Side-chain swaps in a minibinder against a Flavobacteriales receiver domain

A phenylalanine near the target's C-terminus offers its broad aromatic ring to both helices of a 65-residue minibinder. The target is the Cyclic-phosphate processing Receiver domain-containing protein from Flavobacteriales. All structures and changes in binding described here are computed, not measured.

Target sequence: MKKTPPSYLFLDDLRIPSEAYSYPFNPIFLEKDWIIVCSYSEFVEWITQNGLPDCVSFDHDLSDVESLQEKTGFDCANWLVEYCMDNRLDCPAFYCHSMNPVGKSKILGLLMQFKSFQKSQ

Starting binder: SLTVAQKLDIFNPESGRRNAQIIEDAQNAGKSKDEVLEVMKKLLRQLVIDTNKAVAKAEAEEAAQ

Computed backbone of the complex, before any changes:
């Protein structure tokens, strides 16, 4: 049985993965073929159309100014968790390359808790 | 003084283990997979609320310094 290649999704409105390598110094950003989405809407649309990626790396601060309320990487992580629960899917591997320490804490805290819940099943 | 991120205990392993135990207890009580999923949704939605409250509180305290 042939498996599809793992998919790596990179959420960032300004940077590419090689720029995230310099902070937070993680060689995975150079080693994988990342698919870049630049907004909450693109994040949701890509996953809805293509399915859950094998790995996601999140930025927090996004320039999605088209909505009445700006969406962040935390909103993407929350949407992802709801998507996984609604579709009975395991949490993907995740990283957070945000330079916003509060945003990084929020995103990692949510995803780590979700992953912990799934392990208890 | 400490940064907002350092003051926040958003990722709390003890609280995480408590919430995971709540899910395990529901499973052991014989709840359906749909019922367990609803418990999980409620806990994660409450975590989001608590996270936002903690961040707002920490930011207010830093601004008052």
């Amino acid at each position: 049985m042939k498996k599809t290649p793992p998919s790596y999704l990179f959420l960032d409105d300004l940077r590419i993965p090689s720029e995230a390598y310099s902070y937070p110094f993680n060689p995975i950003f150079l080693e994988k073929d990342w698919i870049i989405v630049c907004s909450y809407s693109e994040f949701v649309e890509w996953i809805t159309q293509n399915g859950l990626p094998d790995c996601v790396s999140f930025d927090h601060d996004l320039s999605d100014v088209e909505s009445l309320q700006e969406k962040t990487g935390f909103d993407c992580a929350n949407w992802l968790v709801e998507y996984c629960m609604d579709n009975r899917l395991d949490c993907p591997a995740f990283y957070c390359h945000s330079m916003n320490p509060v945003g990084k804490s929020k995103i990692l805290g949510l995803l780590m808790q979700f992953k912990s819940f799934q392990k208890s099943q | 003084s400490l940064t907002v991120a350092q003051k926040l205990d958003i990722f709390n392993p003890e609280s995480g283990r408590r919430n995971a135990q709540i899910i395990e207890d529901a499973q052991n009580a014989g709840k359906s997979k749909d019922e367990v999923l609803e418990v999980m949704k409620k806990l994660l939605r409450q975590l989001v609320i608590d996270t936002n409250k903690a961040v707002a509180k920490a930011e207010a305290e830093e601004a008052a310094q």

That ring is target Phe117, which forms a nonpolar patch with Met85 and Phe114, bordered by the charged Glu82, Asp86 and Arg88. The binder's second helix supplies most of the starting interface. Each trial swaps one binder residue in the baseline, meaning the best design so far.

Trial 1 is Leu44→Tyr, in the second helix. Compared with the baseline, this binder shows a large predicted loss of affinity. Leu44 sits among target Met85, Gln113, Phe114 and Phe117, whereas the tyrosine variant cannot be placed reliably. A bulky ring with a polar tip probably suits this mostly greasy spot poorly.

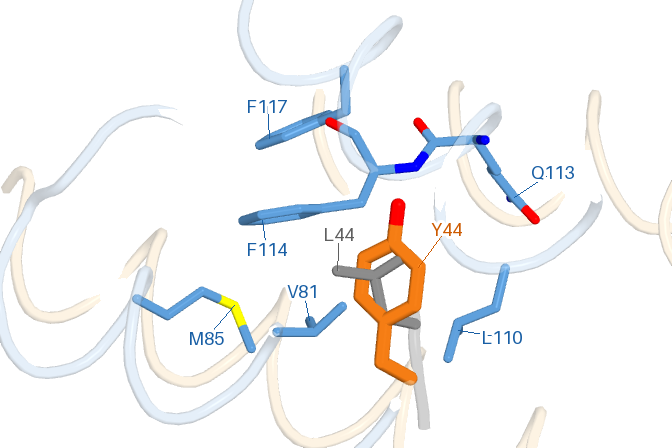
Leu44→Tyr, with the old side chain in gray, the new in orange, and target residues including Met85, Phe114 and Phe117 in blue. Only one of the repeated predictions is pictured each time, with dashes for its possible hydrogen bonds; only those that persist from model to model count as bonds in the text.

Trial 2 makes the neighboring swap Leu43→Phe. This variant is predicted to bind far more avidly than the baseline. Both side chains rest on target Phe117, but one aromatic ring may fit better against another. Binder Ser15, Arg18 and Asn19 also gain hydrogen bonds to target Gln113, while binder Phe11 leaves target Gly109, suggesting that the first helix settles differently. Phe43 is carried forward.

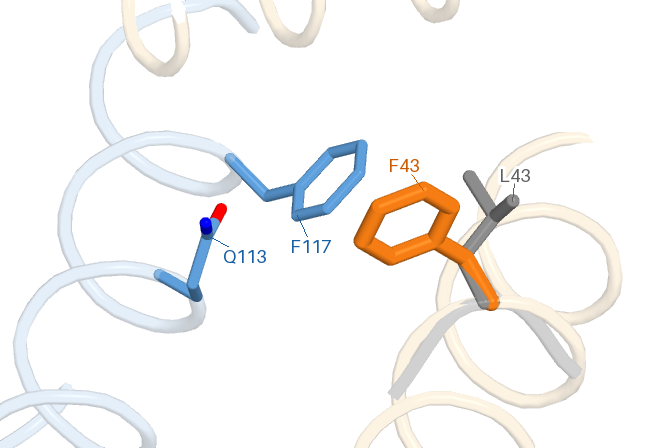
Leu43→Phe beside target Gln113 and Phe117.

Trial 3 repeats Leu44→Tyr on the new baseline. Predicted binding is severely impaired. Tyrosine reaches target Val81 and Leu110 and hydrogen-bonds to Gln113, but gives up leucine's contact with Phe117. Binder Ser15 and Arg18 lose their own bonds to target Gln113, so the larger residue seems to fit only at its neighbors' expense.

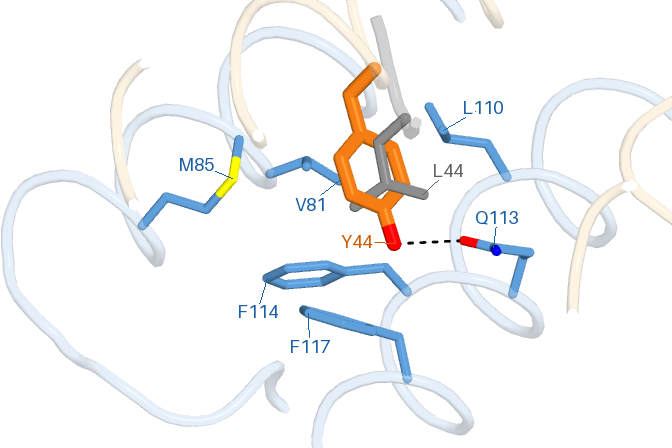
Leu44→Tyr among target Val81, Met85, Leu110, Gln113, Phe114 and Phe117.

Trial 4 is Asn19→Thr, in the first helix. Against the baseline, the binder shows a steep drop in computed affinity. Asn19 hydrogen-bonds to target Gln113 and Ser116 and lies against Phe117; with threonine, no dependable arrangement emerges. The shorter, branched side chain probably cannot reproduce the amide's bonding.

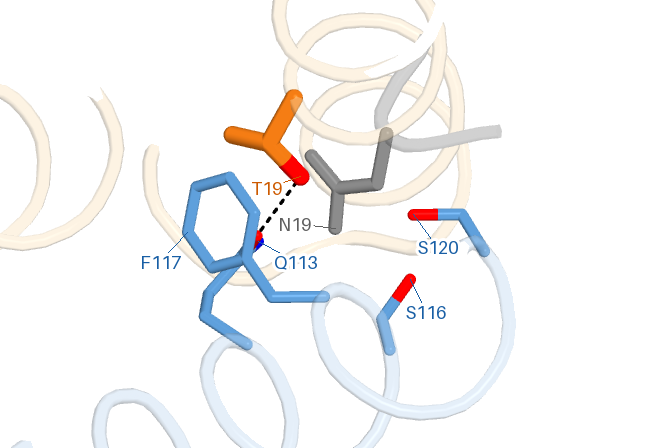
Asn19→Thr near target Gln113, Ser116, Phe117 and Ser120.

Trial 5 is Met40→Phe, in the second helix. The variant is expected to bind much less avidly than the baseline. Phenylalanine keeps methionine's contacts with target Met85, Phe114 and Phe117, though not Gln121. Meanwhile binder Asn19 loses target Ser116 and Phe117, and binder Arg18 loses target Gln113. A rigid ring replacing a flexible chain may nudge the first helix out of position.

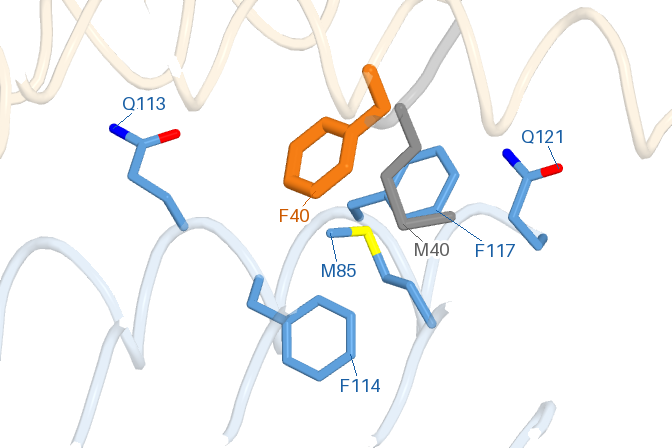
Met40→Phe with target Met85, Phe114, Phe117 and Gln121.

Trial 6 is Asn52→Tyr, farther along the second helix. Modelled binding is greatly impaired. Asn52 only grazes target Phe74 and Lys106, yet the variant has no convincing bound structure. Such light contacts do not explain the loss.

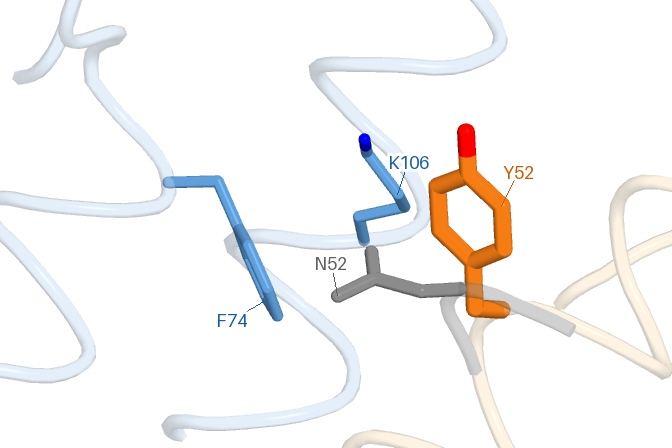
Asn52→Tyr beside target Phe74 and Lys106.

Trial 7 is Asn19→Tyr. Relative to the baseline, this binder suffers a large loss of predicted affinity. Its placement is uncertain, and the amide that bonded to target Gln113 and Ser116 is gone. Although target Phe117 is close by, the position appears to need that amide more than an aromatic partner.

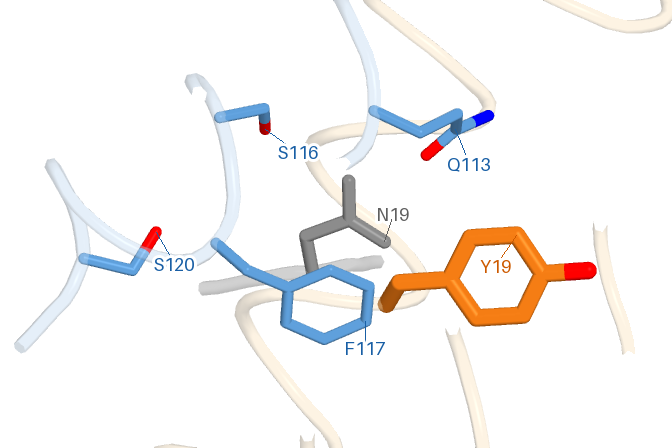
Asn19→Tyr laid onto the earlier design's pose, near target Gln113, Ser116 and Phe117.

Trial 8 is Lys41→Ile, in the second helix. The variant is predicted to bind far less avidly than the baseline. Lys41 leans on target Met85 and forms a salt bridge with Asp86, while the isoleucine variant yields no trustworthy complex. Lost charge need not be the cause: a branched, wholly nonpolar residue may simply suit this polar rim badly.

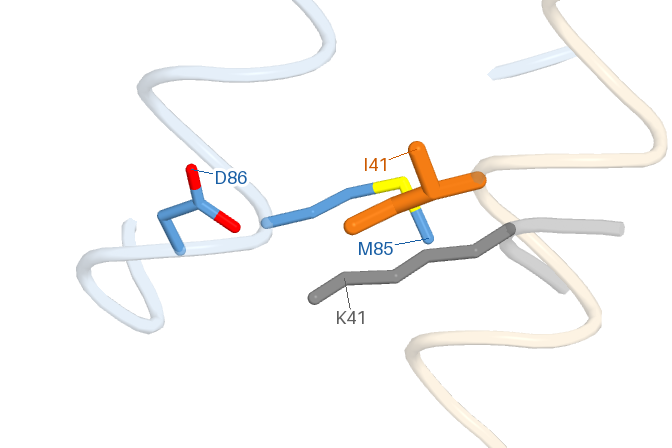
Lys41→Ile next to target Met85 and Asp86.

Trial 9 is Arg45→Glu, one helical turn along. Computed binding is sharply impaired. Arg45 forms a salt bridge with target Glu82, and the variant finds no clear position on the target. Repulsion between two facing carboxylates is a plausible reason.

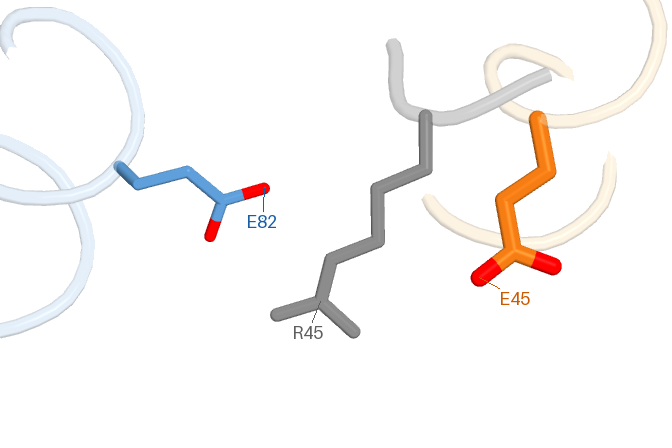
Arg45→Glu laid onto the earlier design's pose, with target Glu82.

Trial 10 is Arg18→Val, in the first helix. Compared with the baseline, the binder shows much lower predicted affinity. Arg18 hydrogen-bonds to target Gln113, which valine's side chain cannot do, and the variant's docking is unresolved. Valine's weaker preference for helices may contribute too.

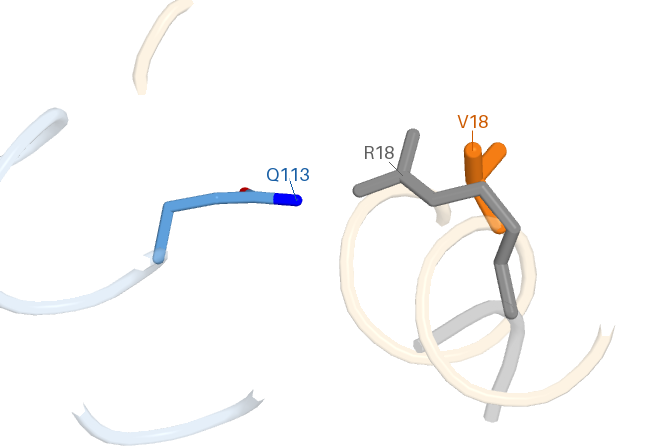
Arg18→Val beside target Gln113.

Trial 11 is Pro13→Gly, also in the first helix. The variant is expected to bind more avidly than the baseline. Neither residue touches the target consistently. Nearby, however, binder Leu8 gains contact with target Lys106, and binder Asp9 and Asn12 gain hydrogen bonds to target Ser105. In exchange, binder Ile10, Phe11 and Ser15 release target Gly109, Met112 and Gln113, respectively. Proline restricts the backbone and lacks the amide hydrogen a helix uses, so removing it may let this stretch reseat. Gly13 joins Phe43 in the baseline.

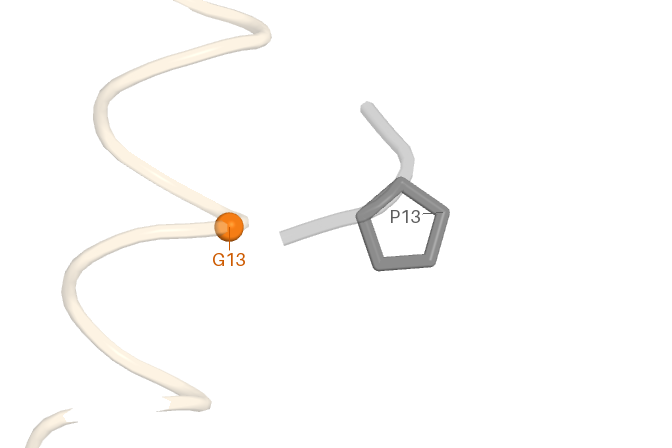
Pro13→Gly, with the old binder laid onto the new pose and no target residue close enough to draw.

Trial 12 is Asn19→Gln. Predicted binding is preserved. Glutamine keeps the hydrogen bond to the backbone of target Gln113, though it loses the side-chain bond and the contact with Phe117. Set beside threonine and tyrosine, tried on the earlier baseline, this suggests that an amide matters more than exact length. Asn19 stays.

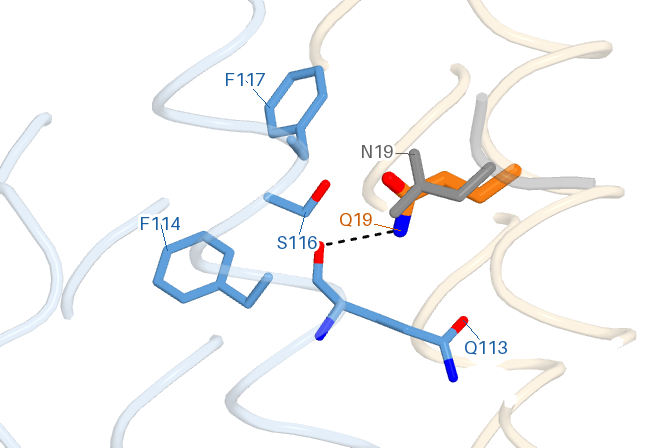
Asn19→Gln among target Gln113, Phe114, Ser116 and Phe117.

Trial 13 is Leu37→Phe, in the second helix. The binder shows essentially no change from the baseline in computed affinity. The ring retains leucine's contact with target Met85 and adds Arg88, while binder Lys41 loses its salt bridge to target Asp86. Gains and losses may cancel, and the swap is not kept.

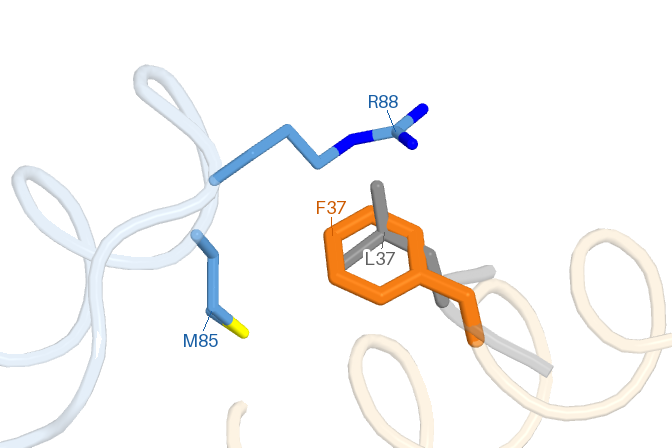
Leu37→Phe beside target Met85 and Arg88.

Trial 14 is Lys41→Gln. The variant is predicted to bind about as well as the baseline. Glutamine still lies against target Met85 but makes no salt bridge with Asp86. That bridge therefore looks dispensable, and isoleucine's trouble more likely came from its shape or lack of polarity. Lys41 remains.

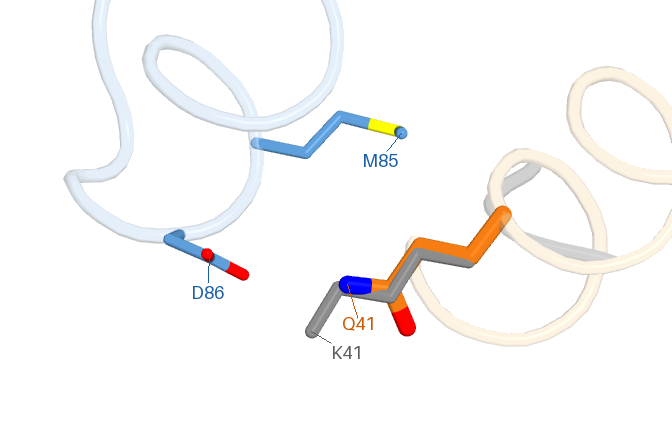
Lys41→Gln next to target Met85 and Asp86.

Trial 15 is Met40→Ile. Modelled binding holds steady. Isoleucine keeps target Phe117 but no longer reaches Met85 or Phe114. Binder Leu37 and Leu44 pick up target Phe117 and Met85, respectively, perhaps compensating for the shorter side chain. The baseline is unchanged.

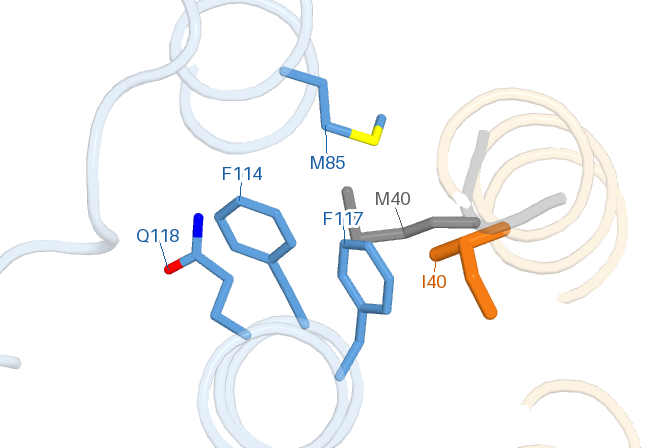
Met40→Ile with target Met85, Phe114, Phe117 and Gln118.

Trial 16 is Met40→Val. This binder roughly matches the baseline in predicted affinity. Valine likewise touches only target Phe117, and binder Leu37 again gains contact with that ring. The position seems to absorb a smaller aliphatic residue more easily than a larger aromatic one. Met40 is retained.

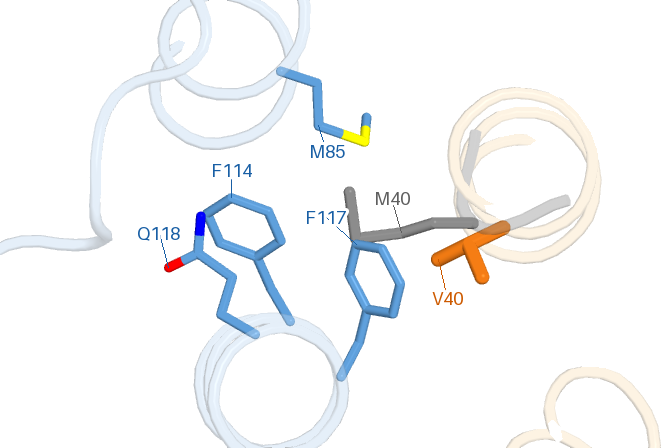
Met40→Val with target Met85, Phe114, Phe117 and Gln118.

Trial 17 is Phe43→Leu, restoring the starting residue. The variant is expected to bind about as avidly as the baseline. By now Phe43 merely brushes target Gln113, and leucine makes no lasting contact, while binder Leu44 gains target Met85 and Phe117. The ring's earlier advantage apparently depends on context and fades once Gly13 is present. The baseline keeps Phe43.

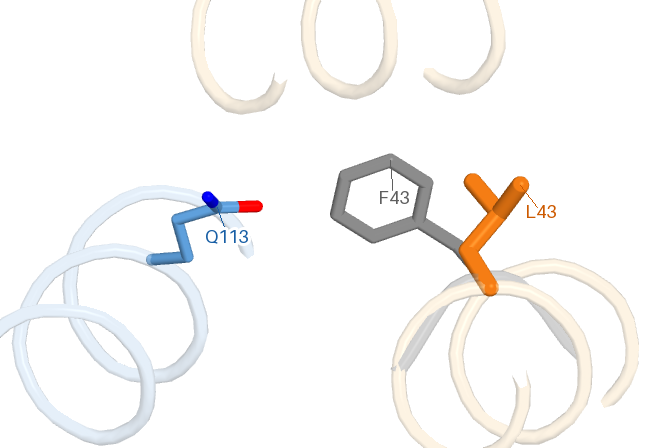
Phe43→Leu near target Gln113.

The best design overall carries Pro13→Gly and Leu43→Phe. It is predicted to bind far better than the starting binder, and its interface is modelled with confidence.

Final binder: SLTVAQKLDIFNGESGRRNAQIIEDAQNAGKSKDEVLEVMKKFLRQLVIDTNKAVAKAEAEEAAQ

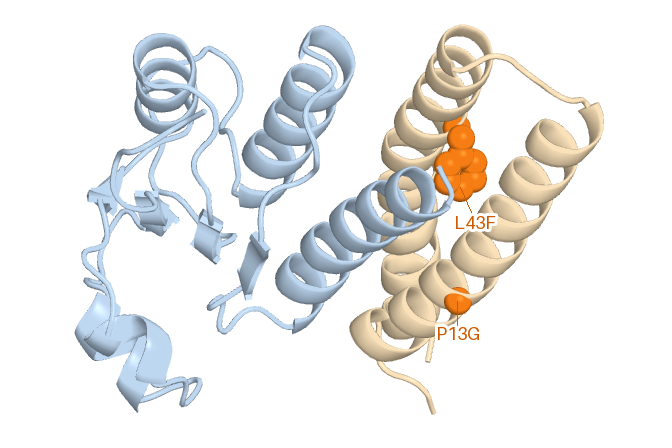
The whole final complex, with the target pale blue, the binder pale orange, and the changes Pro13→Gly and Leu43→Phe as orange spheres.

For this target, the predictions favor an aliphatic face on the binder's second helix. Leu37, Met40 and Leu44 cover the target's Met85, Phe114 and Phe117 patch, and binder Leu47, Val48 and Val55 extend the contact toward target Leu110, Phe74 and Val102. Binder position 40 tolerates smaller side chains and position 37 accepts a ring. At the rim, the predictions favor binder Arg45 opposite target Glu82 and a long side chain with a polar end at position 41.

On the first helix, they favor an amide at position 19 for target Gln113, hydrogen-bonding residues at 9 and 12 for target Ser105, and glycine over proline at 13. Phenylalanine at binder position 43 helps clearly only while that proline is present. The binder residues to avoid are tyrosine at 19, 44 or 52, phenylalanine at 40, glutamate at 45, and the β-branched Val18, Thr19 and Ile41.